# Reshaping a minibinder against a DUF3124 protein

A tryptophan stands out on an exposed strand of the target, a DUF3124 domain-containing protein from a Bacteroidota bacterium. The starting design, a 75-residue minibinder, pairs its first strand with that one and lays other strands against the neighboring sheet.

Target sequence: MKNKTLMLAWFILAFFLLSCNPEKEETKELPQHIQTITTTGALDISVGQMVYVPAYSQIHSVYSGDKDQMINFAVTLSIRNTDLQHPIIIKSVSYYDNDGTLLKEYVEKPIQLSKMASISFNIQQSDESGGVGANFIVKWGAEEEVYEPYIEAIMLGAHGTHGFAWRSPSYVIKEITK

Starting binder: QHELLFSFDLSSLKDVKKDGSPKKKDFSVNGNKFSASLIYKDDKSYAYIFDKKRGILFQFIFDEDGKFIDSSFSR

This is the structural model for those sequences.
């Protein structure tokens, strides 16, 4: 009895861990223009930014007039290195819900993003955890002056027969210089 | 300051032939031009919306009852 109950609880916990392991495993197969940094020596980061990107994981439906009716969005955060010569380093990408609770860190080891390359991070439409005031914080740097990366979020959703797309720009909230 | 890229009634493509021939419809949002098309394949509807100004292709997928399944985009 207890062993069967514990085994069921273990199976449910393992299922949640597998469910939380994710869609992002498929982005682990990084192309050559995107590489994780194995630090055998110190990077000489001289510039960078902390960047805020607002997002909607949900919005209130205007069709019902009822606050209980929500439209869920798939969210894609896009980071583009617009520099023609030099890579940038993505140090972290942090996702917070509308209460300011950290939900996920997408970057475990710093990522080098080659000149003119891009990377994206996705929130599935079924994932409601971010709420109406979800947020990303992106921290990036470079070893020399570069053109500012282009960072945005795209939200996609449907309600009834309508399809919707929204865009959120990014906001630099801190500059980092040596 | 979120920007609405588009809102589009996908049922406006409902008279598309189910033999796989796409029907296309152009529309505008705030002066930005889009094209929409609908394709039936494997008992699903695939709606494509192309933002001509930004070069973004959006995809919406519906089941055979017209229920939304998923969406994606590419630049």
């Amino acid at each position: 009895m207890k062993n069967k109950t514990l085994m069921l609880a273990w199976f449910i916990l393992a299922f949640f861990l597998l469910s939380c392991n994710p869609e992002k495993e498929e982005t682990k197969e990084l192309p050559q223009h995107i590489q994780t940094i194995t630090t055998t020596g110190a990077l000489d980061i001289s510039v960078g930014q902390m960047v805020y990107v607002p997002a909607y994981s949900q919005i209130h439906s205007v069709y019902s007039g009822d606050k209980d009716q929500m439209i869920n969005f798939a969210v894609t955060l896009s980071i583009r290195n617009t520099d023609l010569q030099h890579p940038i380093i993505i140090k972290s990408v942090s996702y917070y819900d509308n209460d300011g609770t950290l939900l996920k860190e997408y970057v475990e080891k710093p990522i080098q993003l080659s000149k003119m390359a891009s990377i994206s991070f996705n929130i599935q439409q079924s994932d409601e955890s971010g709420g109406v005031g979800a947020n990303f914080i992106v921290k990036w740097g470079a070893e020399e002056e570069v053109y500012e990366p282009y960072i945005e979020a795209i939200m996609l959703g449907a309600h009834g027969t309508h399809g919707f797309a929204w865009r959120s720009p990014s906001y630099v909230i801190k500059e980092i210089t040596k | 300051q979120h920007e609405l890229l588009f809102s589009f009634d996908l049922s406006s493509l409902k008279d598309v032939k189910k033999d796989g021939s796409p029907k296309k419809k152009d529309f505008s949002v705030n002066g930005n031009k889009f094209s929409a098309s609908l394709i039936y394949k494997d008992d699903k509807s695939y709606a494509y919306i192309f933002d001509k100004k930004r070069g973004i292709l959006f995809q919406f997928i519906f089941d055979e009852d017209g229920k939304f399944i998923d969406s994606s985009f590419s630049r």

All structures and effects here are computed, and none has been checked by experiment. Each step makes replacements in the incumbent, the best design so far, and is judged against it.

## Step 1: Positions 5 and 10

With p.Leu5Arg and p.Leu10Gln, the predicted effect is strongly negative. In the incumbent, Leu5 rests against target Ala165, Trp166 and Arg167, while Leu10 makes a backbone hydrogen bond to target Thr161. The variant cannot be placed reliably, so its contacts are unknown. A positive charge beside target Arg167 is one plausible problem.

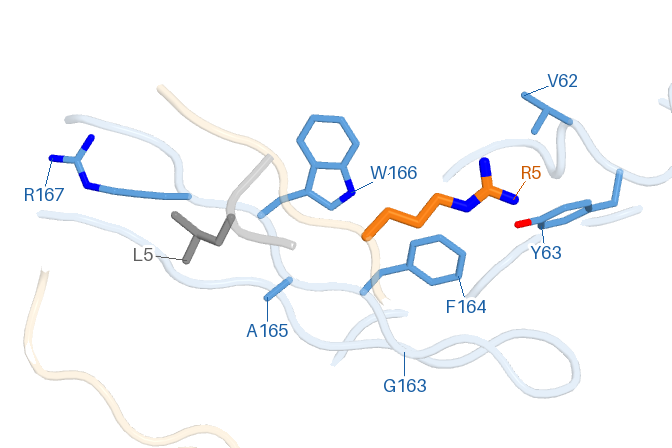
The p.Leu5Arg variant overlaid on the earlier pose near target Ala165, Trp166 and Arg167, with the old side chain gray, the new one orange and target residues blue. These views use one predicted model apiece and draw its polar contacts as dashes; a bond that most other predictions lack is treated as absent in the text.

## Step 2: Positions 56 and 71

The predicted effect of p.Ile56Tyr and p.Ser71Leu is positive. In the fifth strand, Ile56 has no lasting contact, whereas tyrosine hydrogen-bonds to target Glu152 and lies against target Ile154. In the sixth, Ser71 meets only target Leu156, while leucine also reaches Gln125 and Gly157. Both larger side chains probably cover the sheet better, though their shares cannot be separated. Both join the incumbent.

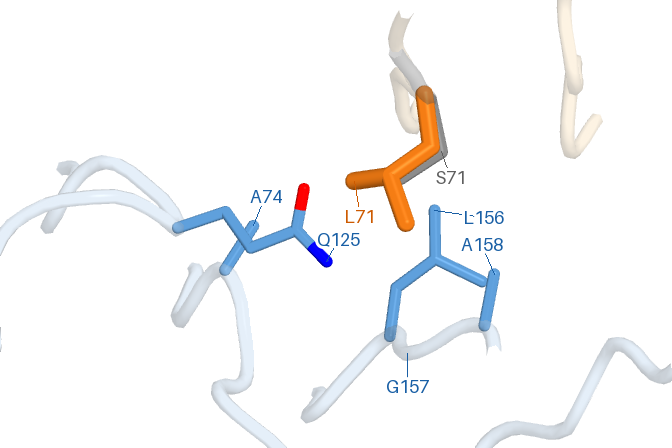
The p.Ser71Leu replacement, overlaid on the new pose, beside target Gln125, Leu156 and Gly157.

## Step 3: Positions 6 and 10

For p.Phe6Leu with p.Leu10Phe, the predicted effect is negative. The Phe6 ring spans target Gly163, Phe164 and Ala165, of which leucine retains only Ala165. Phe10, in the first helix, keeps the backbone bond to target Thr161 but stops packing there. Either loss could matter, and the incumbent stays.

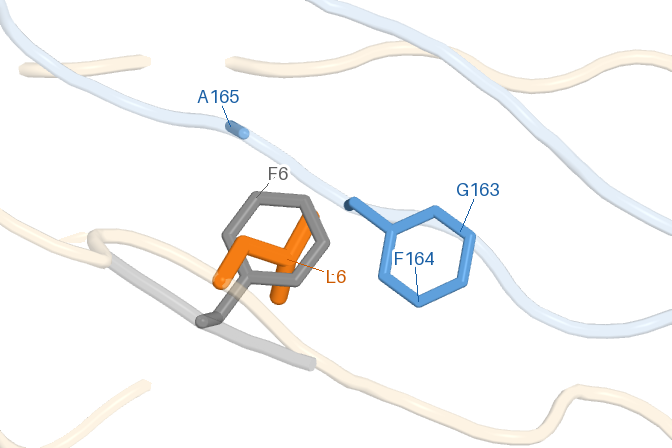
An overlay of p.Phe6Leu on the new pose, with target Gly163, Phe164 and Ala165.

## Step 4: Positions 39 and 67

Introducing p.Ile39Tyr and p.Lys67Asn has a neutral predicted effect. Neither the third-strand position nor the loop position engages the target steadily, before or after, which likely explains the indifference. Neither replacement is kept.

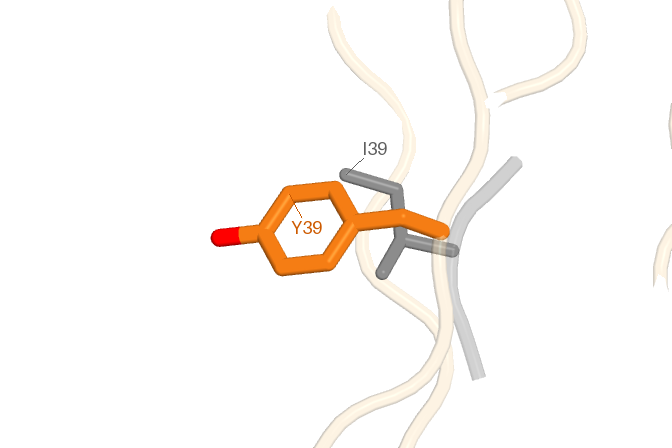
The p.Ile39Tyr site, with no target residue near enough to draw.

## Step 5: Positions 62 and 73

The pair p.Phe62Ser and p.Phe73Leu is also neutral in predicted effect. Phe62 only grazes target Gly160, so serine gives up little. Leu73 sits on target Thr76 and Ile154 just as phenylalanine does, suggesting that this patch needs no aromatic ring. The incumbent is unchanged.

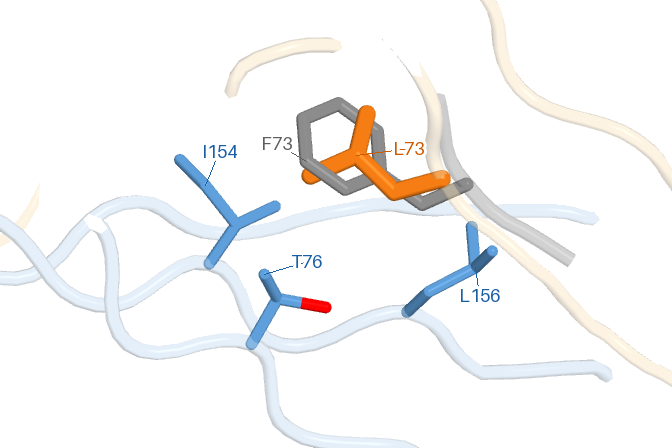
The p.Phe73Leu replacement facing target Thr76, Ile154 and Leu156.

## Step 6: Positions 7 and 10

Combining p.Ser7Asn with p.Leu10Phe gives a positive predicted effect. Ser7 hydrogen-bonds to target His162; the longer asparagine preserves that bond, adds one to target Tyr63 and leans on target Phe164. Phe10 behaves as in step 3. The contacts point to Asn7 as the likelier contributor, and to Leu6 as the earlier liability, but neither is tested alone. Asn7 and Phe10 are carried forward.

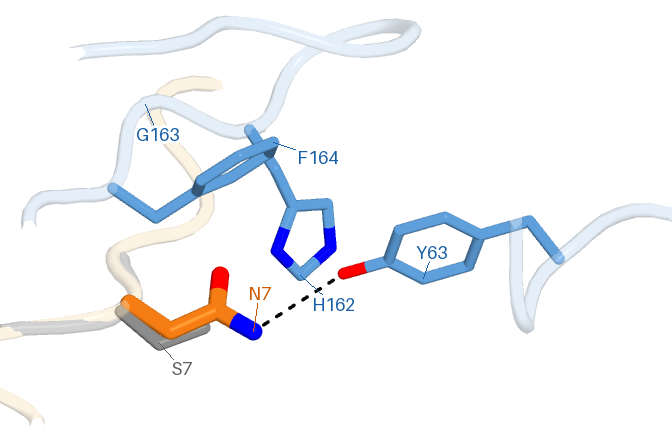
The p.Ser7Asn replacement among target Tyr63, His162 and Phe164.

## Step 7: Positions 4 and 8

The predicted effect is negative for p.Leu4Val and p.Phe8His. Leu4 lies against target Trp166, which the shorter valine scarcely reaches. Position 8 keeps its backbone bond to target Gly163, so the contacts show no cost for histidine, although one is possible. Both are discarded.

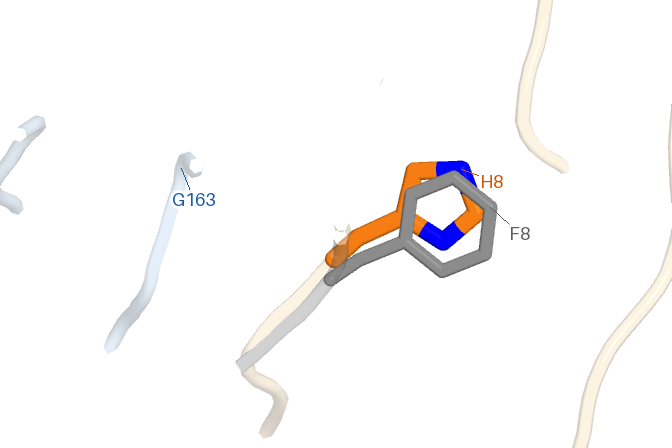
The p.Phe8His replacement next to target Gly163.

## Step 8: Positions 60 and 71

Together, p.Phe60Leu and p.Leu71Tyr have a negative predicted effect. Phe60 covers target Leu156, Ala158 and Gly163, while leucine holds only Leu156. Tyr71 stays on target Leu156 but trades Gln125 and Gly157 for Ala74. Either the smaller residue at 60 or the bulkier one at 71 may fit less closely. The incumbent remains.

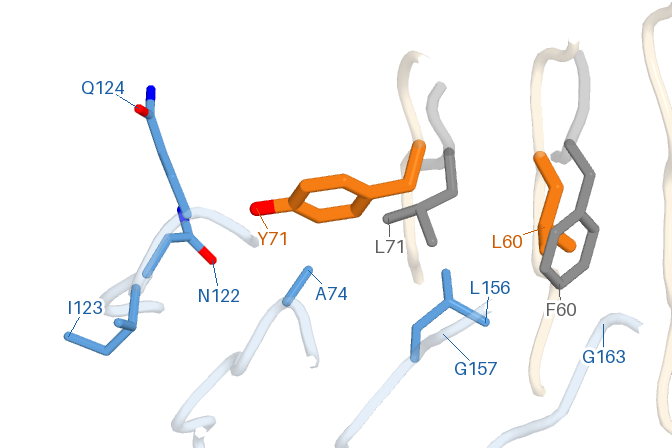
The p.Leu71Tyr and p.Phe60Leu replacements near target Ala74, Leu156, Gly157 and Gly163.

## Step 9: Positions 3 and 72

A strongly negative predicted effect follows p.Glu3Leu and p.Ser72Val. Position 3 retains its backbone bond to target Arg167, and position 72 still just brushes target Leu156, so the contacts do not explain the drop. Losing an acid near Arg167 may contribute, since Glu3 forms a salt bridge with it in the starting design. Neither is adopted.

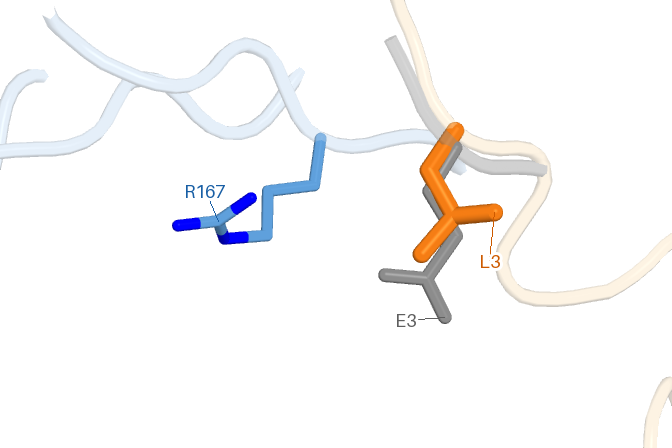
An overlay of p.Glu3Leu on the new pose, beside target Arg167.

## Step 10: Positions 4 and 7

With p.Leu4Ile and p.Asn7Val, the predicted effect is neutral. Ile4 largely loses touch with target Trp166. Val7 remains against target Phe164 but cannot reproduce asparagine's hydrogen bonds. Meanwhile, binder Glu3 gains a salt bridge to target Arg167 and Leu5 reaches target Ile154. Either these gains compensate or the lost contacts are dispensable. The incumbent holds.

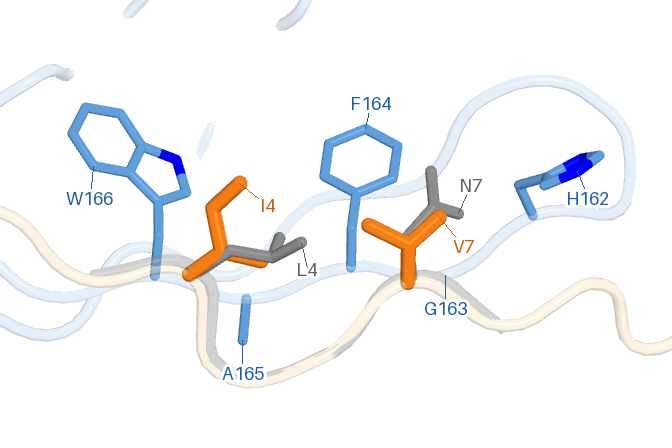
The p.Asn7Val and p.Leu4Ile replacements, overlaid on the new pose, along target His162 to Trp166.

## Step 11: Positions 2 and 73

The predicted effect of p.His2Pro with p.Phe73Ile is positive. In the opening loop, His2 contacts target Tyr56; the compact, nonpolar proline keeps that contact and adds target Met155. Ile73, whose branched side chain suits a strand, still covers target Thr76 and Ile154.

Elsewhere, binder Glu3 forms a salt bridge with target Arg167, and binder Arg54 forms one with target Glu152 alongside a backbone hydrogen bond to Arg80. The benefit may therefore be partly indirect. Both replacements enter the incumbent.

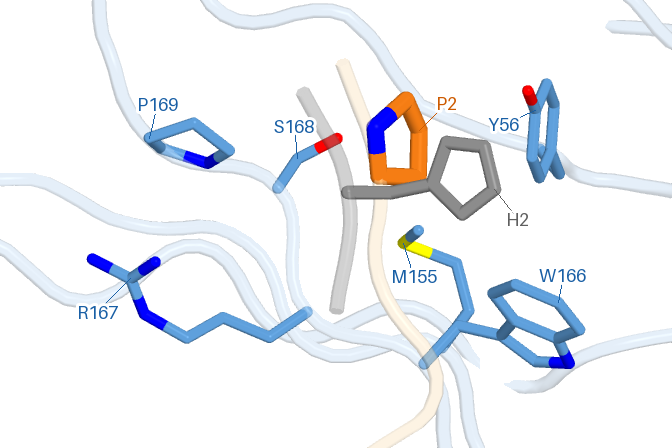
The p.His2Pro replacement near target Tyr56, Met155 and Trp166.

## Step 12: Positions 8 and 54

For p.Phe8Ile and p.Arg54Gln, the predicted effect is negative. Ile8 keeps the backbone bond to target Gly163. Loop residue Gln54 bonds to target Arg80 and avoids arginine's like-charge encounter with target Arg167, but forfeits the salt bridge to Glu152. That bridge may outweigh the repulsion, or losing the Phe8 ring may be responsible. Neither replacement survives.

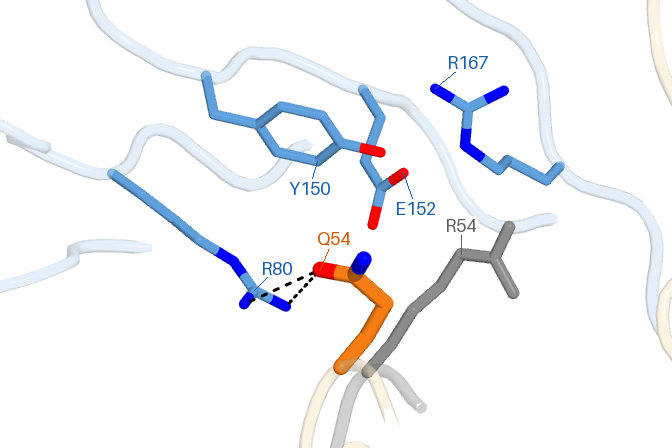
The p.Arg54Gln replacement among target Arg80, Glu152 and Arg167.

## Step 13: Positions 56 and 60

Making p.Tyr56Phe and p.Phe60Trp has a neutral predicted effect. Without its hydroxyl, binder position 56 loses hydrogen bonds to target Ser78, Arg80 and Glu152, but rests on Thr76 and Ile154. Trp60 gives up target Ala158 and bonds to the backbone of Gly157. The ring at 56 may matter more than its hydroxyl, unless tryptophan offsets the loss. The incumbent is retained.

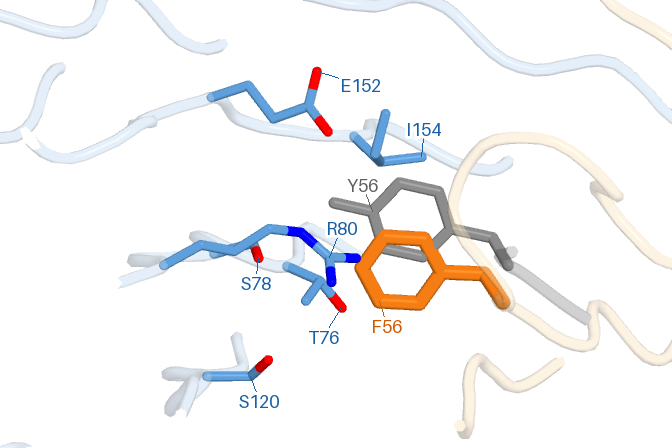
The p.Tyr56Phe replacement over target Thr76, Ser78, Arg80, Glu152 and Ile154.

## Step 14: Positions 6 and 71

The pair p.Phe6Leu and p.Leu71Asn produces a strongly negative predicted effect. Leu6 again loses target Gly163. Asn71 gains a hydrogen bond to the backbone of target Leu156 but leaves Gly157. An amide probably compensates poorly for leucine on this largely nonpolar patch, though Leu6 may share the blame. Both are dropped.

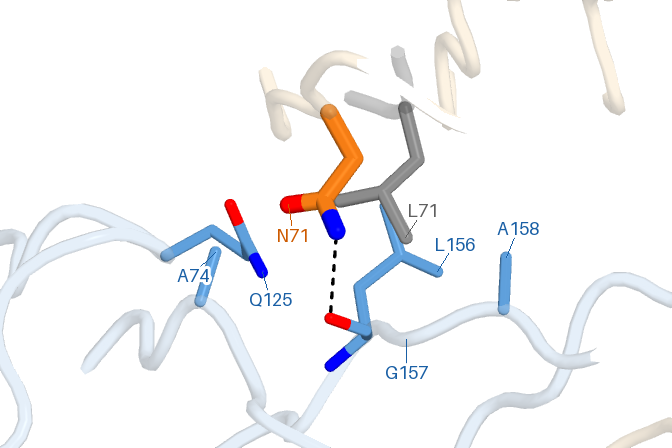
The p.Leu71Asn replacement beside target Gln125, Leu156 and Gly157.

## Step 15: Positions 9 and 60

The predicted effect is strongly negative with p.Asp9Val and p.Phe60Ile. In the incumbent, Asp9 hydrogen-bonds to target Thr161 and touches His162, while Phe60 covers target Leu156, Ala158 and Gly163. No trustworthy complex emerges for the variant, leaving the cause uncertain, though valine cannot make aspartate's side-chain bond. The incumbent stands.

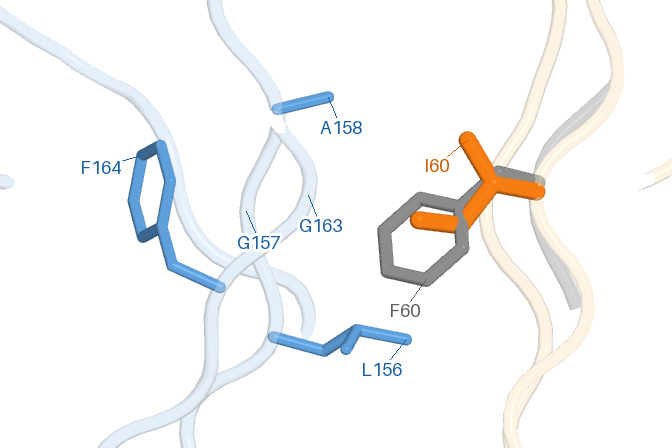
The p.Phe60Ile variant overlaid on the earlier pose, near target Leu156, Ala158 and Gly163.

## Step 16: Positions 9 and 60

With p.Asp9Ser and p.Phe60Leu, the predicted effect is neutral. Ser9 stays against target His162 without bonding to Thr161. Leu60 keeps target Ala158 and Gly163, and binder Phe6 picks up the vacated Leu156. Neither that hydrogen bond nor the ring at 60 appears essential, which casts more suspicion on Tyr71 in step 8. Nothing is carried forward.

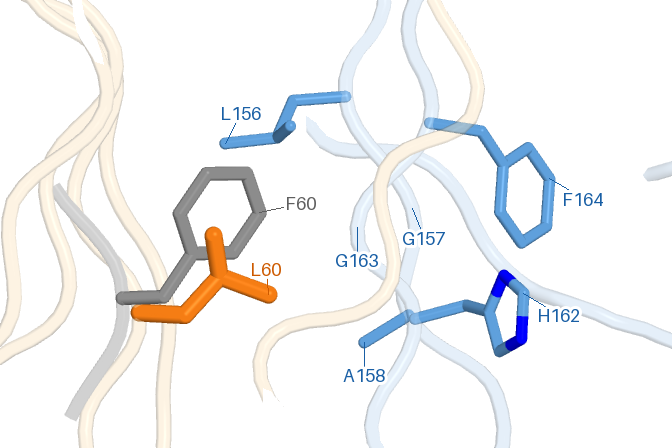
The p.Phe60Leu replacement near target Leu156, Ala158 and Gly163.

## Step 17: Positions 8 and 60

Pairing p.Phe8Trp with p.Phe60Met gives a negative predicted effect. Trp8 preserves the backbone bond to target Gly163, while Met60 holds target Leu156 and Gly163 but loses Ala158. Every variant lacking Phe8 has fared worse, so its ring may support the binder's own structure, although it is never replaced alone. The incumbent stays.

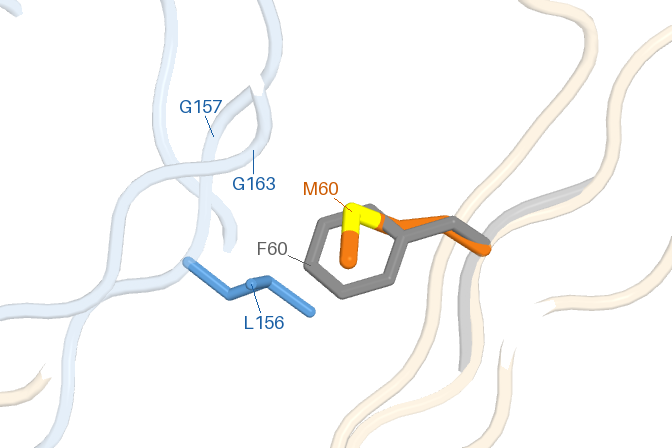
An overlay of p.Phe60Met on the new pose, with target Leu156, Gly157 and Gly163.

## Step 18: Positions 10 and 73

The predicted effect of p.Phe10Trp and p.Ile73Val is negative. Trp10 keeps the backbone bond to target Thr161, and Val73 still meets target Thr76 and Ile154. However, the binder shifts, breaking the salt bridges made by its Glu3 and Arg54, while its Arg75 pairs with target Glu152. Either size change might cause the movement. Neither is kept.

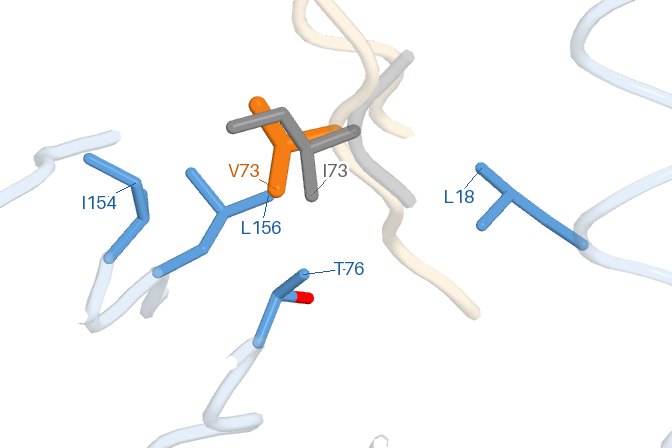
An overlay of p.Ile73Val on the new pose, with target Thr76, Ile154 and Leu156.

## The resulting design

The best design is the incumbent from step 11, carrying p.His2Pro, p.Ser7Asn, p.Leu10Phe, p.Ile56Tyr, p.Ser71Leu and p.Phe73Ile. Their combined predicted effect is strongly positive, and the interface is modelled with confidence.

Final binder: QPELLFNFDFSSLKDVKKDGSPKKKDFSVNGNKFSASLIYKDDKSYAYIFDKKRGYLFQFIFDEDGKFIDLSISR

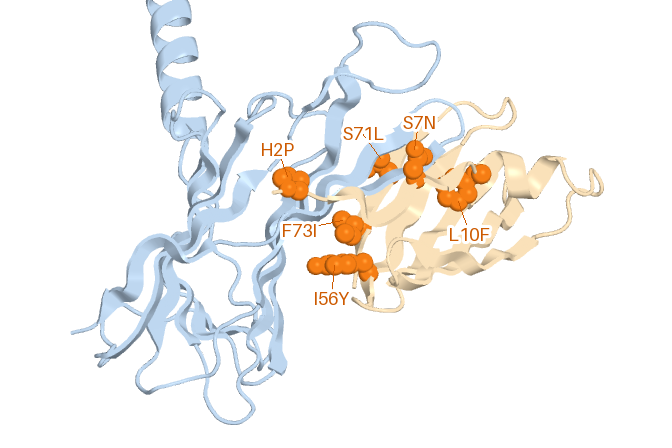
The final complex, with the target pale blue, the binder pale orange and side chains that differ from the start as orange spheres.

## What this target wants

The predictions favor a binder strand whose backbone pairs with target Gly163, Ala165 and Arg167. Along this stretch, they favor proline at binder position 2, glutamate at 3 facing target Arg167, leucine at 5 and phenylalanine at 6 and 8. Positions 4, 7 and 9 allow some variation.

Across the sheet, they favor nonpolar cover for target Ile154 and Leu156: an aromatic ring at binder position 56, phenylalanine at 60 (with tryptophan or leucine tolerated), leucine at 71 and isoleucine at 73. Binder Arg54 supplies a positive charge for target Glu152.

Because replacements come in pairs, individual preferences remain inferences. With that caution, the predictions argue against arginine at binder position 5, removing the charges at 3 or 54, shrinking Phe6, replacing Phe8, putting tyrosine or asparagine at 71, and combining valine at 9 with isoleucine at 60.